Working through binder mutations against 2-oxoglutarate ferredoxin oxidoreductase subunit gamma

The target is the bacterial 2-oxoglutarate ferredoxin oxidoreductase subunit gamma, and the binder is a 65-residue miniprotein.

Target sequence: MPENRASASMHHEVIIAGFGGQGVLTLGSTLAEAAVLEGREVVWTPAYGAEMRGGPSFCTVIVSSSAIGSPVVASADTAIIMDRLSLPKYQRQVRPNGALLVNSSLVDTAEITAAARWYAIRANHLAEEVGDARTANMVMLGAFLALTRLVRVEAVVEALRHTLPARRHHLIPLNEAALAAGDRALAASAV

Starting binder sequence: MSENKIEVEIIETENSIILYVKLSLGGSEIINEMTVFSRSQKPDEVIKLFLEFIEYVIKEEEEEQ

Predicted complex (target, then binder):
Amino acid sequence: MPENRASASMHHEVIIAGFGGQGVLTLGSTLAEAAVLEGREVVWTPAYGAEMRGGPSFCTVIVSSSAIGSPVVASADTAIIMDRLSLPKYQRQVRPNGALLVNSSLVDTAEITAAARWYAIRANHLAEEVGDARTANMVMLGAFLALTRLVRVEAVVEALRHTLPARRHHLIPLNEAALAAGDRALAASAV
Amino acid sequence: MSENKIEVEIIETENSIILYVKLSLGGSEIINEMTVFSRSQKPDEVIKLFLEFIEYVIKEEEEEQ
Repeated sequence: MPENRASASMHHEVIIAGFGGQGVLTLGSTLAEAAVLEGREVVWTPAYGAEMRGGPSFCTVIVSSSAIGSPVVASADTAIIMDRLSLPKYQRQVRPNGALLVNSSLVDTAEITAAARWYAIRANHLAEEVGDARTANMVMLGAFLALTRLVRVEAVVEALRHTLPARRHHLIPLNEAALAAGDRALAASAV
Repeated sequence: MSENKIEVEIIETENSIILYVKLSLGGSEIINEMTVFSRSQKPDEVIKLFLEFIEYVIKEEEEEQ
């Protein structure tokens, strides 16, 4: 029998950035919870500092097969950019061999200057097609999972039972549809 | 006096250690959280991560002045 986590080494650092109301923190906490369900070591660090009052929002997630030695993400393996105002700062915080995942419903891809490979997802448009514009964060998470395969979609769906109040569990199929829409969109956006 | 202060609440659950932090620098209150989901790390290892995180936050706030 193959060994579980010990047979595969992995370490992935993610920055998620956007604006209040876009579900940035929910995106990060759902990813973190899914990684825990798959037996990974995880550090989740939400926004800090005085400038985070109201408007801008960000968080970081570190997922590893082994103990995490530093909680700081100075250069990410993947940056998920939800809005136009987040792009200038956070595109500079992705490693050159990393990936930038951009919500092109709100971000003009002509403004991308990062050396990293980038992918454009019309997350707001796709969320509306799924049935609720508020699922744009799950569209972006679905695209992220298709890109990185960091955790299985099944673990994310189970994590939603932890991150959504019980009265909203009937919305899980909608969020699952949004995850699938993001997965399909990543395949179509590959340049 | 409006000095530098740190207040920490540490909550241990089955699979995580959650640190709620109130950090005040020169009277300005900064609130933050660090959540470590770990099945292998011990409390003293998580405390080391916390101290490194707080040092990083303090340095960033000082550079903004």

Nothing described here was made or tested in a laboratory: the structures are computed models, and every effect on binding is a prediction.

Problem 1. Position 45 of the binder lies on helix 1 and holds a glutamate. The first step puts an arginine there. Which direction does the predicted affinity for the target move with E45R?

Solution. Upward, by a plain margin, so E45R is carried forward and the mutated binder becomes the current lead. In the starting model, E45 has no lasting contact with the target. R45 reaches it, and its side chain hydrogen-bonds to the backbone of target I68. A likely reason for the gain is that a long, polar side chain now does work where the shorter glutamate did none. Elsewhere, the side chains of binder S38 and Q41 also pick up hydrogen bonds to the backbone of target V42.

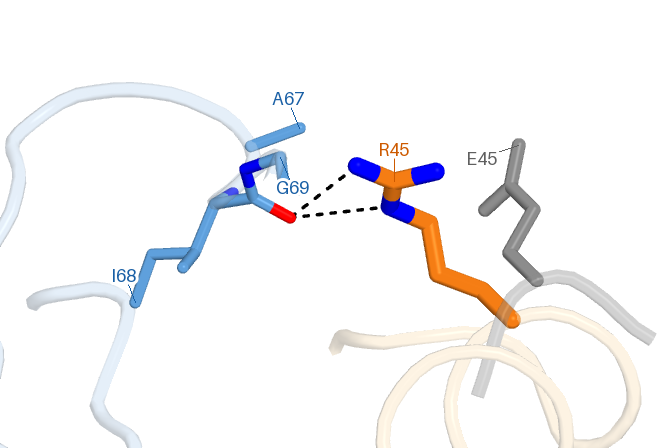
Close-up of E45R, with the old side chain in gray, the new one in orange and target residues A67, I68 and G69 in blue. Here and below, any dashes link polar atoms that lie close in one sampled model; the description keeps to bonds found in a majority of the models.

Problem 2. Binder S38 sits on strand 3. Say whether S38A raises predicted binding.

Solution. It doesn't; the model lowers it, plainly, and the current lead stays as it was. The S38 side chain hydrogen-bonds to target E41 and to the backbone of target V42, while its own backbone pairs with V42 as well. With A38, only a faint touch on V42 remains. Alanine has no hydroxyl, so the side-chain hydrogen bonds cannot form, which probably accounts for much of the loss. The Q41 hydrogen bond to V42 disappears too, so the damage spreads beyond the mutated residue.

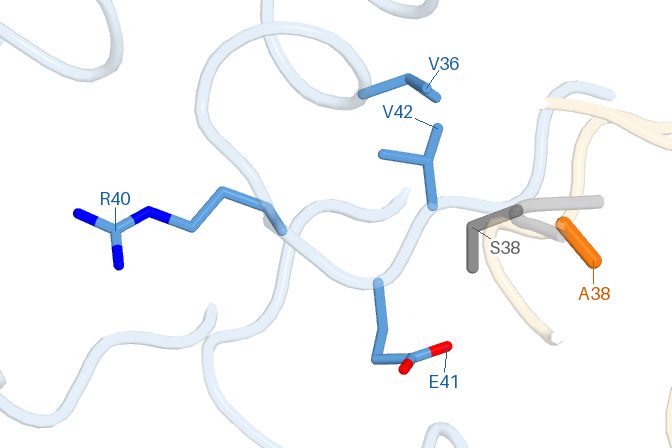
Close-up of S38A, with target residues V36, R40, E41 and V42.

Problem 3. The same serine is now replaced by a side chain that is also polar, but larger. Pick the right word for the S38N variant's predicted binding: stronger or weaker?

Solution. Weaker, and by a large margin; S38 stays in the current lead. The model no longer settles on a reliable placement of the binder, so there are no new contacts to compare with the old hydrogen bonds to E41 and V42. Asparagine can hydrogen-bond, so polarity alone is evidently not enough here. Its greater size may be what this close-packed spot cannot take, though without a dependable model that is only an inference.

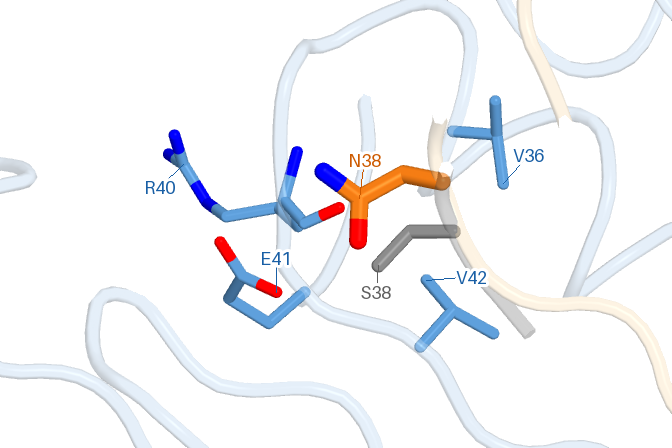
Close-up of S38N, with target residues V36, R40, E41 and V42.

Problem 4. Three mutations arrive together: E29M on strand 3, Q41I in a loop and L49V on helix 1. Say we engineer all three into the binder. Gain, loss, or no real change in predicted binding?

Solution. Loss, and a large one, so none of the three is kept. In the current lead, E29 only grazes target G49 and A50, Q41 hydrogen-bonds to the backbone of V42, and L49 rests against target S70 and P71. The triple variant has no trustworthy docked position. Isoleucine cannot replace the side-chain hydrogen bond of Q41, and valine is smaller than leucine, but this step cannot say which mutation does the harm, or whether it takes all three.

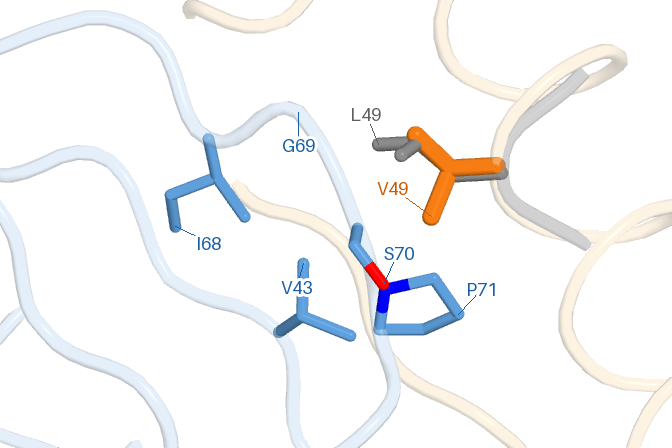
Close-up of L49V, with target residues V43, I68, G69, S70 and P71.

Problem 5. Y56 is on helix 1, and Y56F removes only its hydroxyl. Does the Y56F variant enhance predicted binding of the binder to the target?

Solution. No, predicted binding is essentially unaltered, and the current lead keeps Y56. That tyrosine lies against target V72, with no hydrogen bond to the target in the lead's model. F56 still covers V72 and also meets target Y48. The aromatic ring is retained and the hydroxyl was not engaged, so a neutral result is reasonable.

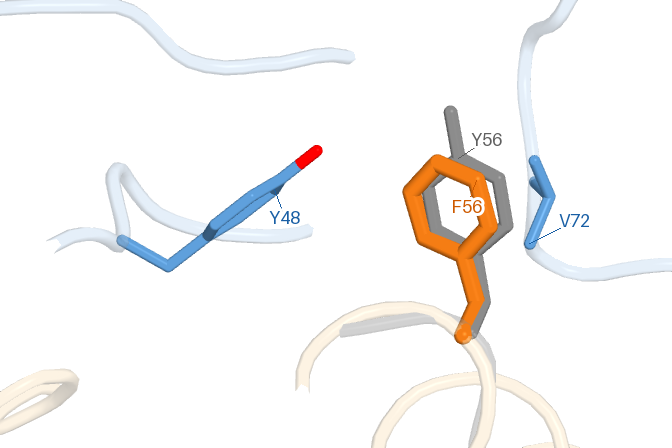
Close-up of Y56F, with target residues Y48 and V72.

Problem 6. M34 is on strand 3. This step exchanges a greasy side chain for a charged one. Which direction does the predicted affinity move with M34K?

Solution. Upward, plainly, and M34K joins E45R in the current lead. Both M34 and K34 lie against target W44, so the partner does not change. What changes is the character of the contact: lysine keeps a long carbon chain and adds a positive charge, which can sit favorably beside an aromatic ring. That is a plausible reason rather than a proven one. Binder I30 also gains a contact with target Y48.

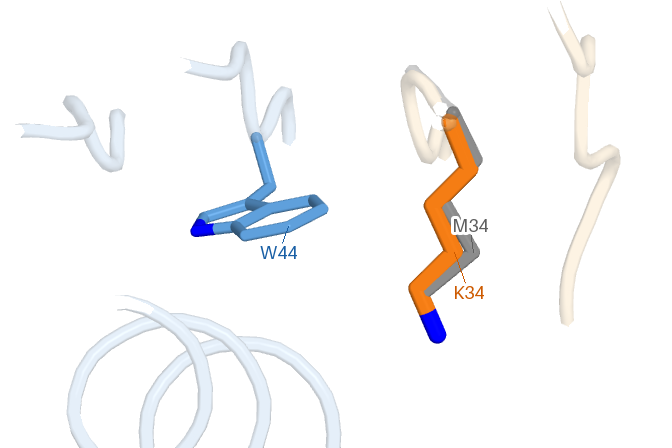
Close-up of M34K, with target residue W44.

Problem 7. The next step combines I31Y on strand 3 with R45L and F53R on helix 1. Say whether this trio raises predicted binding.

Solution. It doesn't; it lowers it by a large margin, and the current lead is unchanged. Before the mutations, I31 covers target Y48, R45 hydrogen-bonds to the backbone of I68, and F53 touches target T45, P46, Y48 and P71. Afterwards, the model finds no dependable arrangement. F53 has the broadest contact of the three, and a charged arginine is a poor substitute for an aromatic ring among such neighbors. Even so, the three mutations came together and the blame cannot be divided.

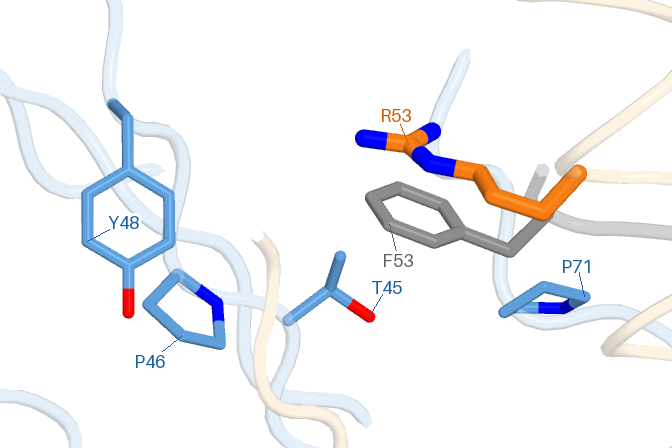
Close-up of F53R, with target residues T45, P46, Y48 and P71.

Problem 8. E33 sits on strand 3, and E33A cuts its side chain down to a single carbon. Pick the right word for this variant's predicted binding: stronger or weaker?

Solution. Weaker, by a large margin, so E33 stays. Although glutamate is charged, here it lies against two nonpolar target residues, L25 and P46. Alanine is too short to cover the same surface, which may explain part of the loss. The variant has no reliable model, and the size of the drop is more than those two contacts would suggest.

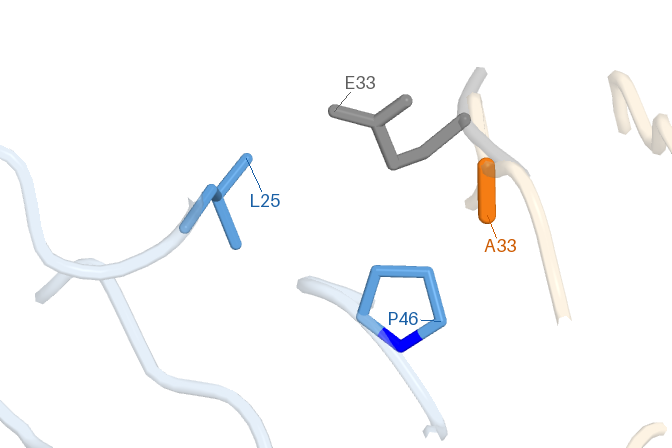
Close-up of E33A, with target residues L25 and P46.

Problem 9. E64 is near the end of helix 1. Say we engineer E64W into the binder. Gain, loss, or no real change in predicted binding?

Solution. Loss, again large, and the current lead keeps E64. The contacts do not explain it. E64 lies near target E51, and two negative charges should repel, so removing one might have been expected to help. W64 does lose that unfavorable neighbor, but it finds no lasting partner on the target. All that can be said is that a large aromatic residue at this position is predicted to cost a great deal.

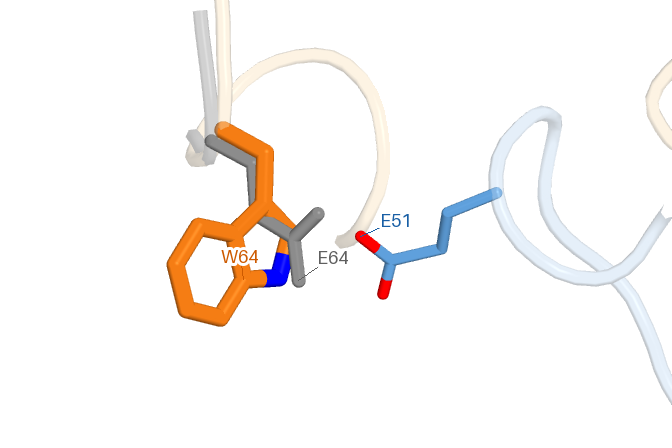
Close-up of E64W, with target residue E51.

Problem 10. Three mutations are made at once: N15L in a loop, and Y56H and E64T on helix 1. Does this variant enhance predicted binding to the target?

Solution. Yes, it plainly enhances predicted binding, and all three mutations enter the current lead. L15 keeps the contact N15 had with target V36, now as one nonpolar side chain against another. H56 still touches V72 and adds a hydrogen bond to target Y48. T64 has no lasting contact, but it removes the negative charge near target E51. Each change looks chemically sensible, yet no variant separates them, so the credit belongs to the set. One contact, between binder I30 and target Y48, is lost along the way.

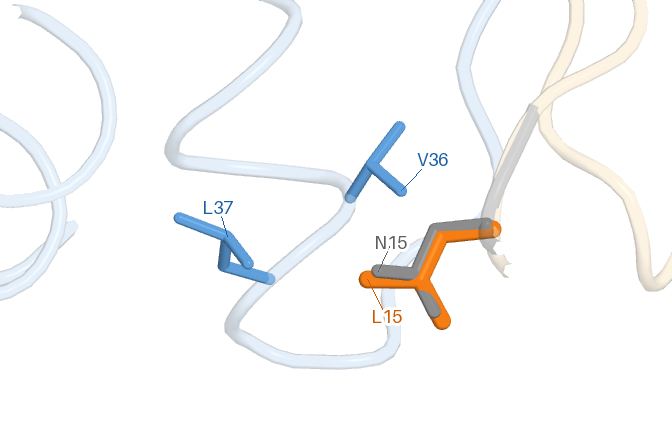
Close-up of N15L, with target residues V36 and L37.

Problem 11. N32 is on strand 3. Which direction does the predicted affinity move with N32Y?

Solution. Downward, by a large margin; N32 stays. The asparagine has no lasting contact with the target, and Y32 gains only a light brush against target M52. Meanwhile two neighbors on the strand lose ground: I30 no longer lies against target G49, nor T35 against P46. The bulky ring may disturb how the strand sits, at a cost far above what its one weak contact returns.

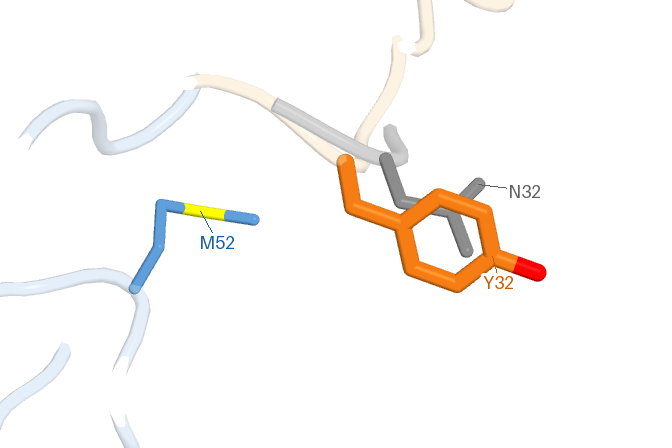
Close-up of N32Y, with target residue M52.

Problem 12. This step joins T35Q on strand 3, S40A in a loop and H56Y on helix 1. Say whether the combination raises predicted binding.

Solution. It doesn't; it lowers it plainly, and the current lead stands. The trio has one local gain: Q35 keeps T35's contact with target P46 and adds a hydrogen bond to T45. Against that, A40 loses the hydrogen bond S40 made to target E41, and Y56 loses the one H56 made to Y48, though it still touches V72. Two lost polar contacts against one gained fits the direction of the result, but the share of each mutation is unknown.

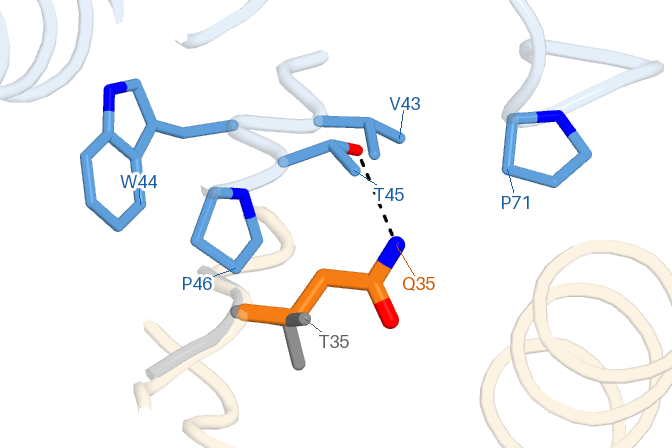
Close-up of T35Q, with target residues V43, W44, T45, P46 and P71.

Problem 13. K59 is on helix 1, and K59R swaps one positive side chain for another. Pick the right word for the variant's predicted binding: stronger or weaker?

Solution. Neither; the two are predicted to be about equal, and K59 remains in the current lead. Neither K59 nor R59 has a lasting contact with the target, and the charge is the same, so little should change. Binder I30 regains a contact with target Y48, with no clear benefit.

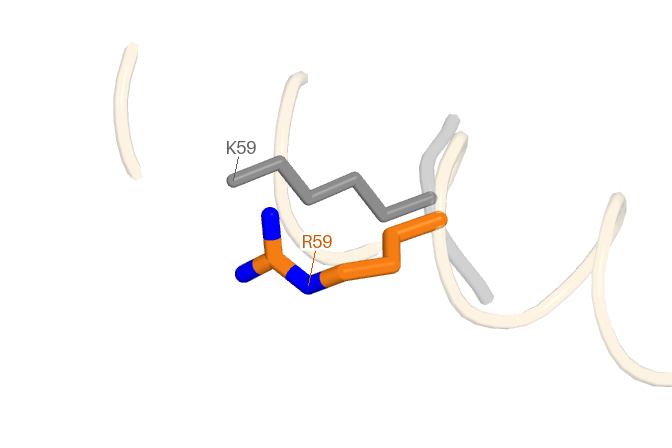
Close-up of K59R, where no target residue is close enough to be drawn.

Problem 14. T35 returns, this time mutated alone. Say we engineer T35K into the binder. Gain, loss, or no real change in predicted binding?

Solution. Loss, and a large one, so T35 stays. T35 lies against target P46, and the lysine variant has no dependable model of its own. A charge placed against this proline is one possible reason. Length alone is a weaker explanation, because the long but uncharged Q35 kept the P46 contact in Problem 12, even though that combination lost overall.

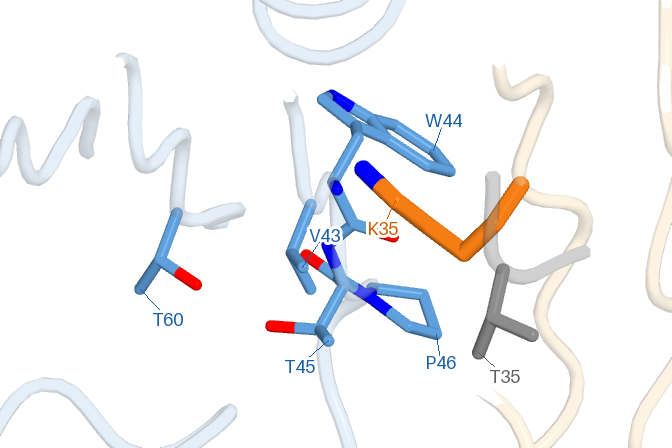
Close-up of T35K, with the variant laid onto the earlier design's pose and target residues V43, W44, T45, P46 and T60.

Problem 15. Three strand 3 mutations come together: E29Y, V36M and S38I. Does this variant enhance predicted binding to the target?

Solution. No, it reduces predicted binding by a large margin, and the current lead is unchanged. E29 has only faint contacts with target G49, A50 and R53. The other two positions matter more in the lead's model: binder V36 pairs backbone to backbone with target W44 and lies against it, and S38 has its hydrogen bonds to E41 and V42. Isoleucine cannot make the side-chain hydrogen bonds of S38, which is one probable source of harm. The variant has no reliable placement, and the three effects remain tangled.

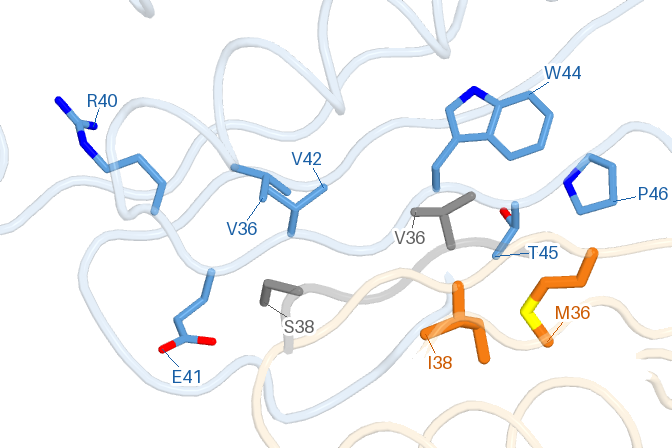
Close-up of S38I and V36M, with the variant laid onto the earlier design's pose and target residues V36, R40, E41, V42, W44, T45 and P46.

Problem 16. Q41I, last seen in the trio of Problem 4, is now tried alone. Which direction does the predicted affinity move?

Solution. Upward, plainly, and Q41I joins the current lead. The Q41 side chain had a hydrogen bond to the backbone of target V42; I41 gives that up and lies against target E41 instead. Around it, binder R45 gains a salt bridge with E41, while S38 and S40 lose their hydrogen bonds to that same residue. The new pairing of opposite charges may outweigh what is lost. Q41I is therefore not harmful in itself here, although the binder around it has changed since the earlier trio.

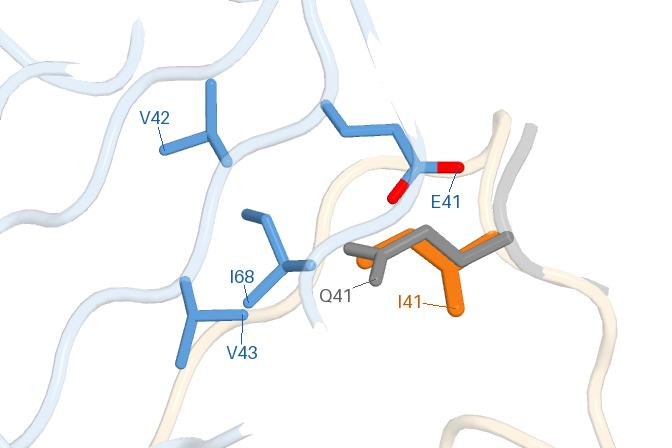
Close-up of Q41I, with target residues E41, V42, V43 and I68.

Problem 17. S40 is in the loop beside position 41. Say whether S40K raises predicted binding.

Solution. It doesn't; predicted binding is flat, and S40 is retained. In the current lead, S40 only grazes target R40 and E41. K40 makes fuller contact with both and hydrogen-bonds to the backbone of target G39. More contact brings no predicted gain, perhaps because lysine meets a like charge in R40 as well as an opposite one in E41. Binder L15 also loses its contact with target L37.

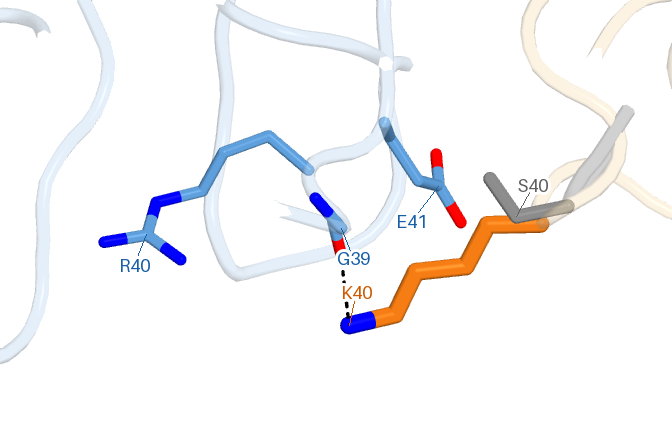
Close-up of S40K, with target residues G39, R40 and E41.

Problem 18. The mutations here are L15R in a loop, T35Q on strand 3 and E52I on helix 1. Pick the right word for the triple variant's predicted binding: stronger or weaker?

Solution. Neither; it is predicted to be about equal to the current lead, which keeps L15, T35 and E52. R15 still lies against target V36 and L37, and I52 against P71. Q35 holds P46 and again adds a hydrogen bond to T45. The old contacts at all three positions survive, which fits a flat result, though small gains and losses could be cancelling out.

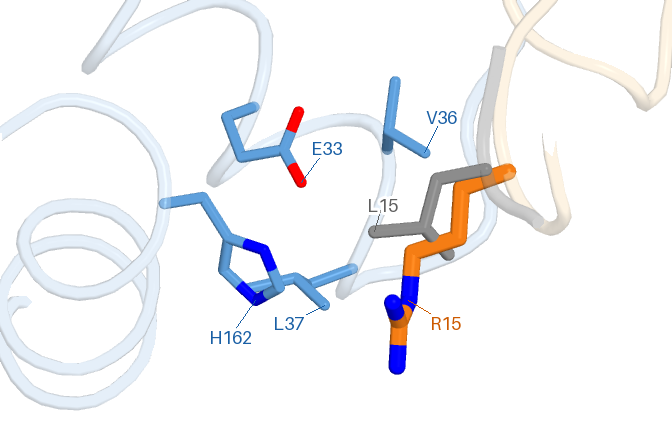
Close-up of L15R, with target residues E33, V36, L37 and H162.

The current lead after Problem 16 is therefore the best design overall. It carries N15L, M34K, Q41I, E45R, Y56H and E64T, and is predicted to bind far better than the starting binder.

Final binder sequence: MSENKIEVEIIETELSIILYVKLSLGGSEIINEKTVFSRSIKPDRVIKLFLEFIEHVIKEEEETQ

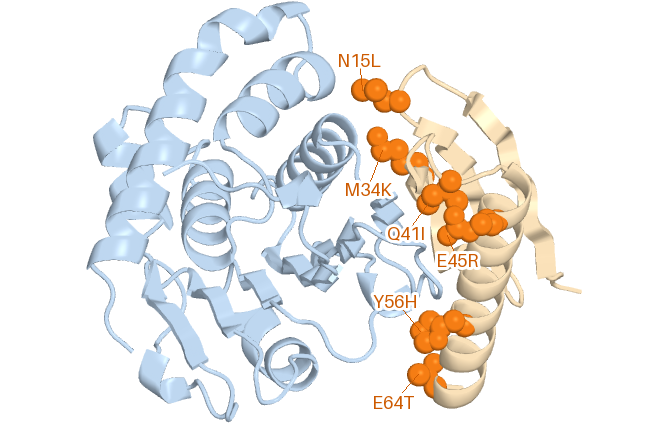
The whole final complex, with the target in pale blue, the binder in pale orange and the side chains that differ from the start as orange spheres.

What does this target want from a binder? The predictions favor a strand laid along target residues 42 to 49, with a helix beside it covering Y48 and the stretch from A67 to V72.

On the strand, position 38 is the most demanding. Serine is favored: alanine and asparagine both lose on their own, and isoleucine loses in company. Position 33 needs more than alanine, and glutamate serves well. Position 34 favors lysine over methionine against the aromatic W44. Position 35 suits an uncharged side chain that can cover P46; threonine is safe, glutamine appears only in combinations, and lysine is strongly disfavored. Position 32 should not take a tyrosine.

In the loops, isoleucine is favored at 41 in the later lead, while 40 accepts serine or lysine. Leucine at 15 came in with a winning group, and arginine there did no net harm in a neutral one.

On the helix, arginine is favored at 45, where it can reach the I68 backbone and pair with the negative charge of E41. Position 56 wants an aromatic side chain facing Y48 and V72; phenylalanine matches tyrosine, and the case for histidine rests on combinations. F53 and L49 provide nonpolar cover, but their replacements were tried only in losing groups, so their importance is likely rather than shown. Position 64 should avoid tryptophan; threonine arrived in the winning trio, so its own worth is open. Position 59, away from the target, can be lysine or arginine.

The broader advice is to fit polar groups to the exposed backbone and charge of the target strand, keep nonpolar or aromatic cover over its prolines and Y48, and distrust added bulk that brings no lasting contact.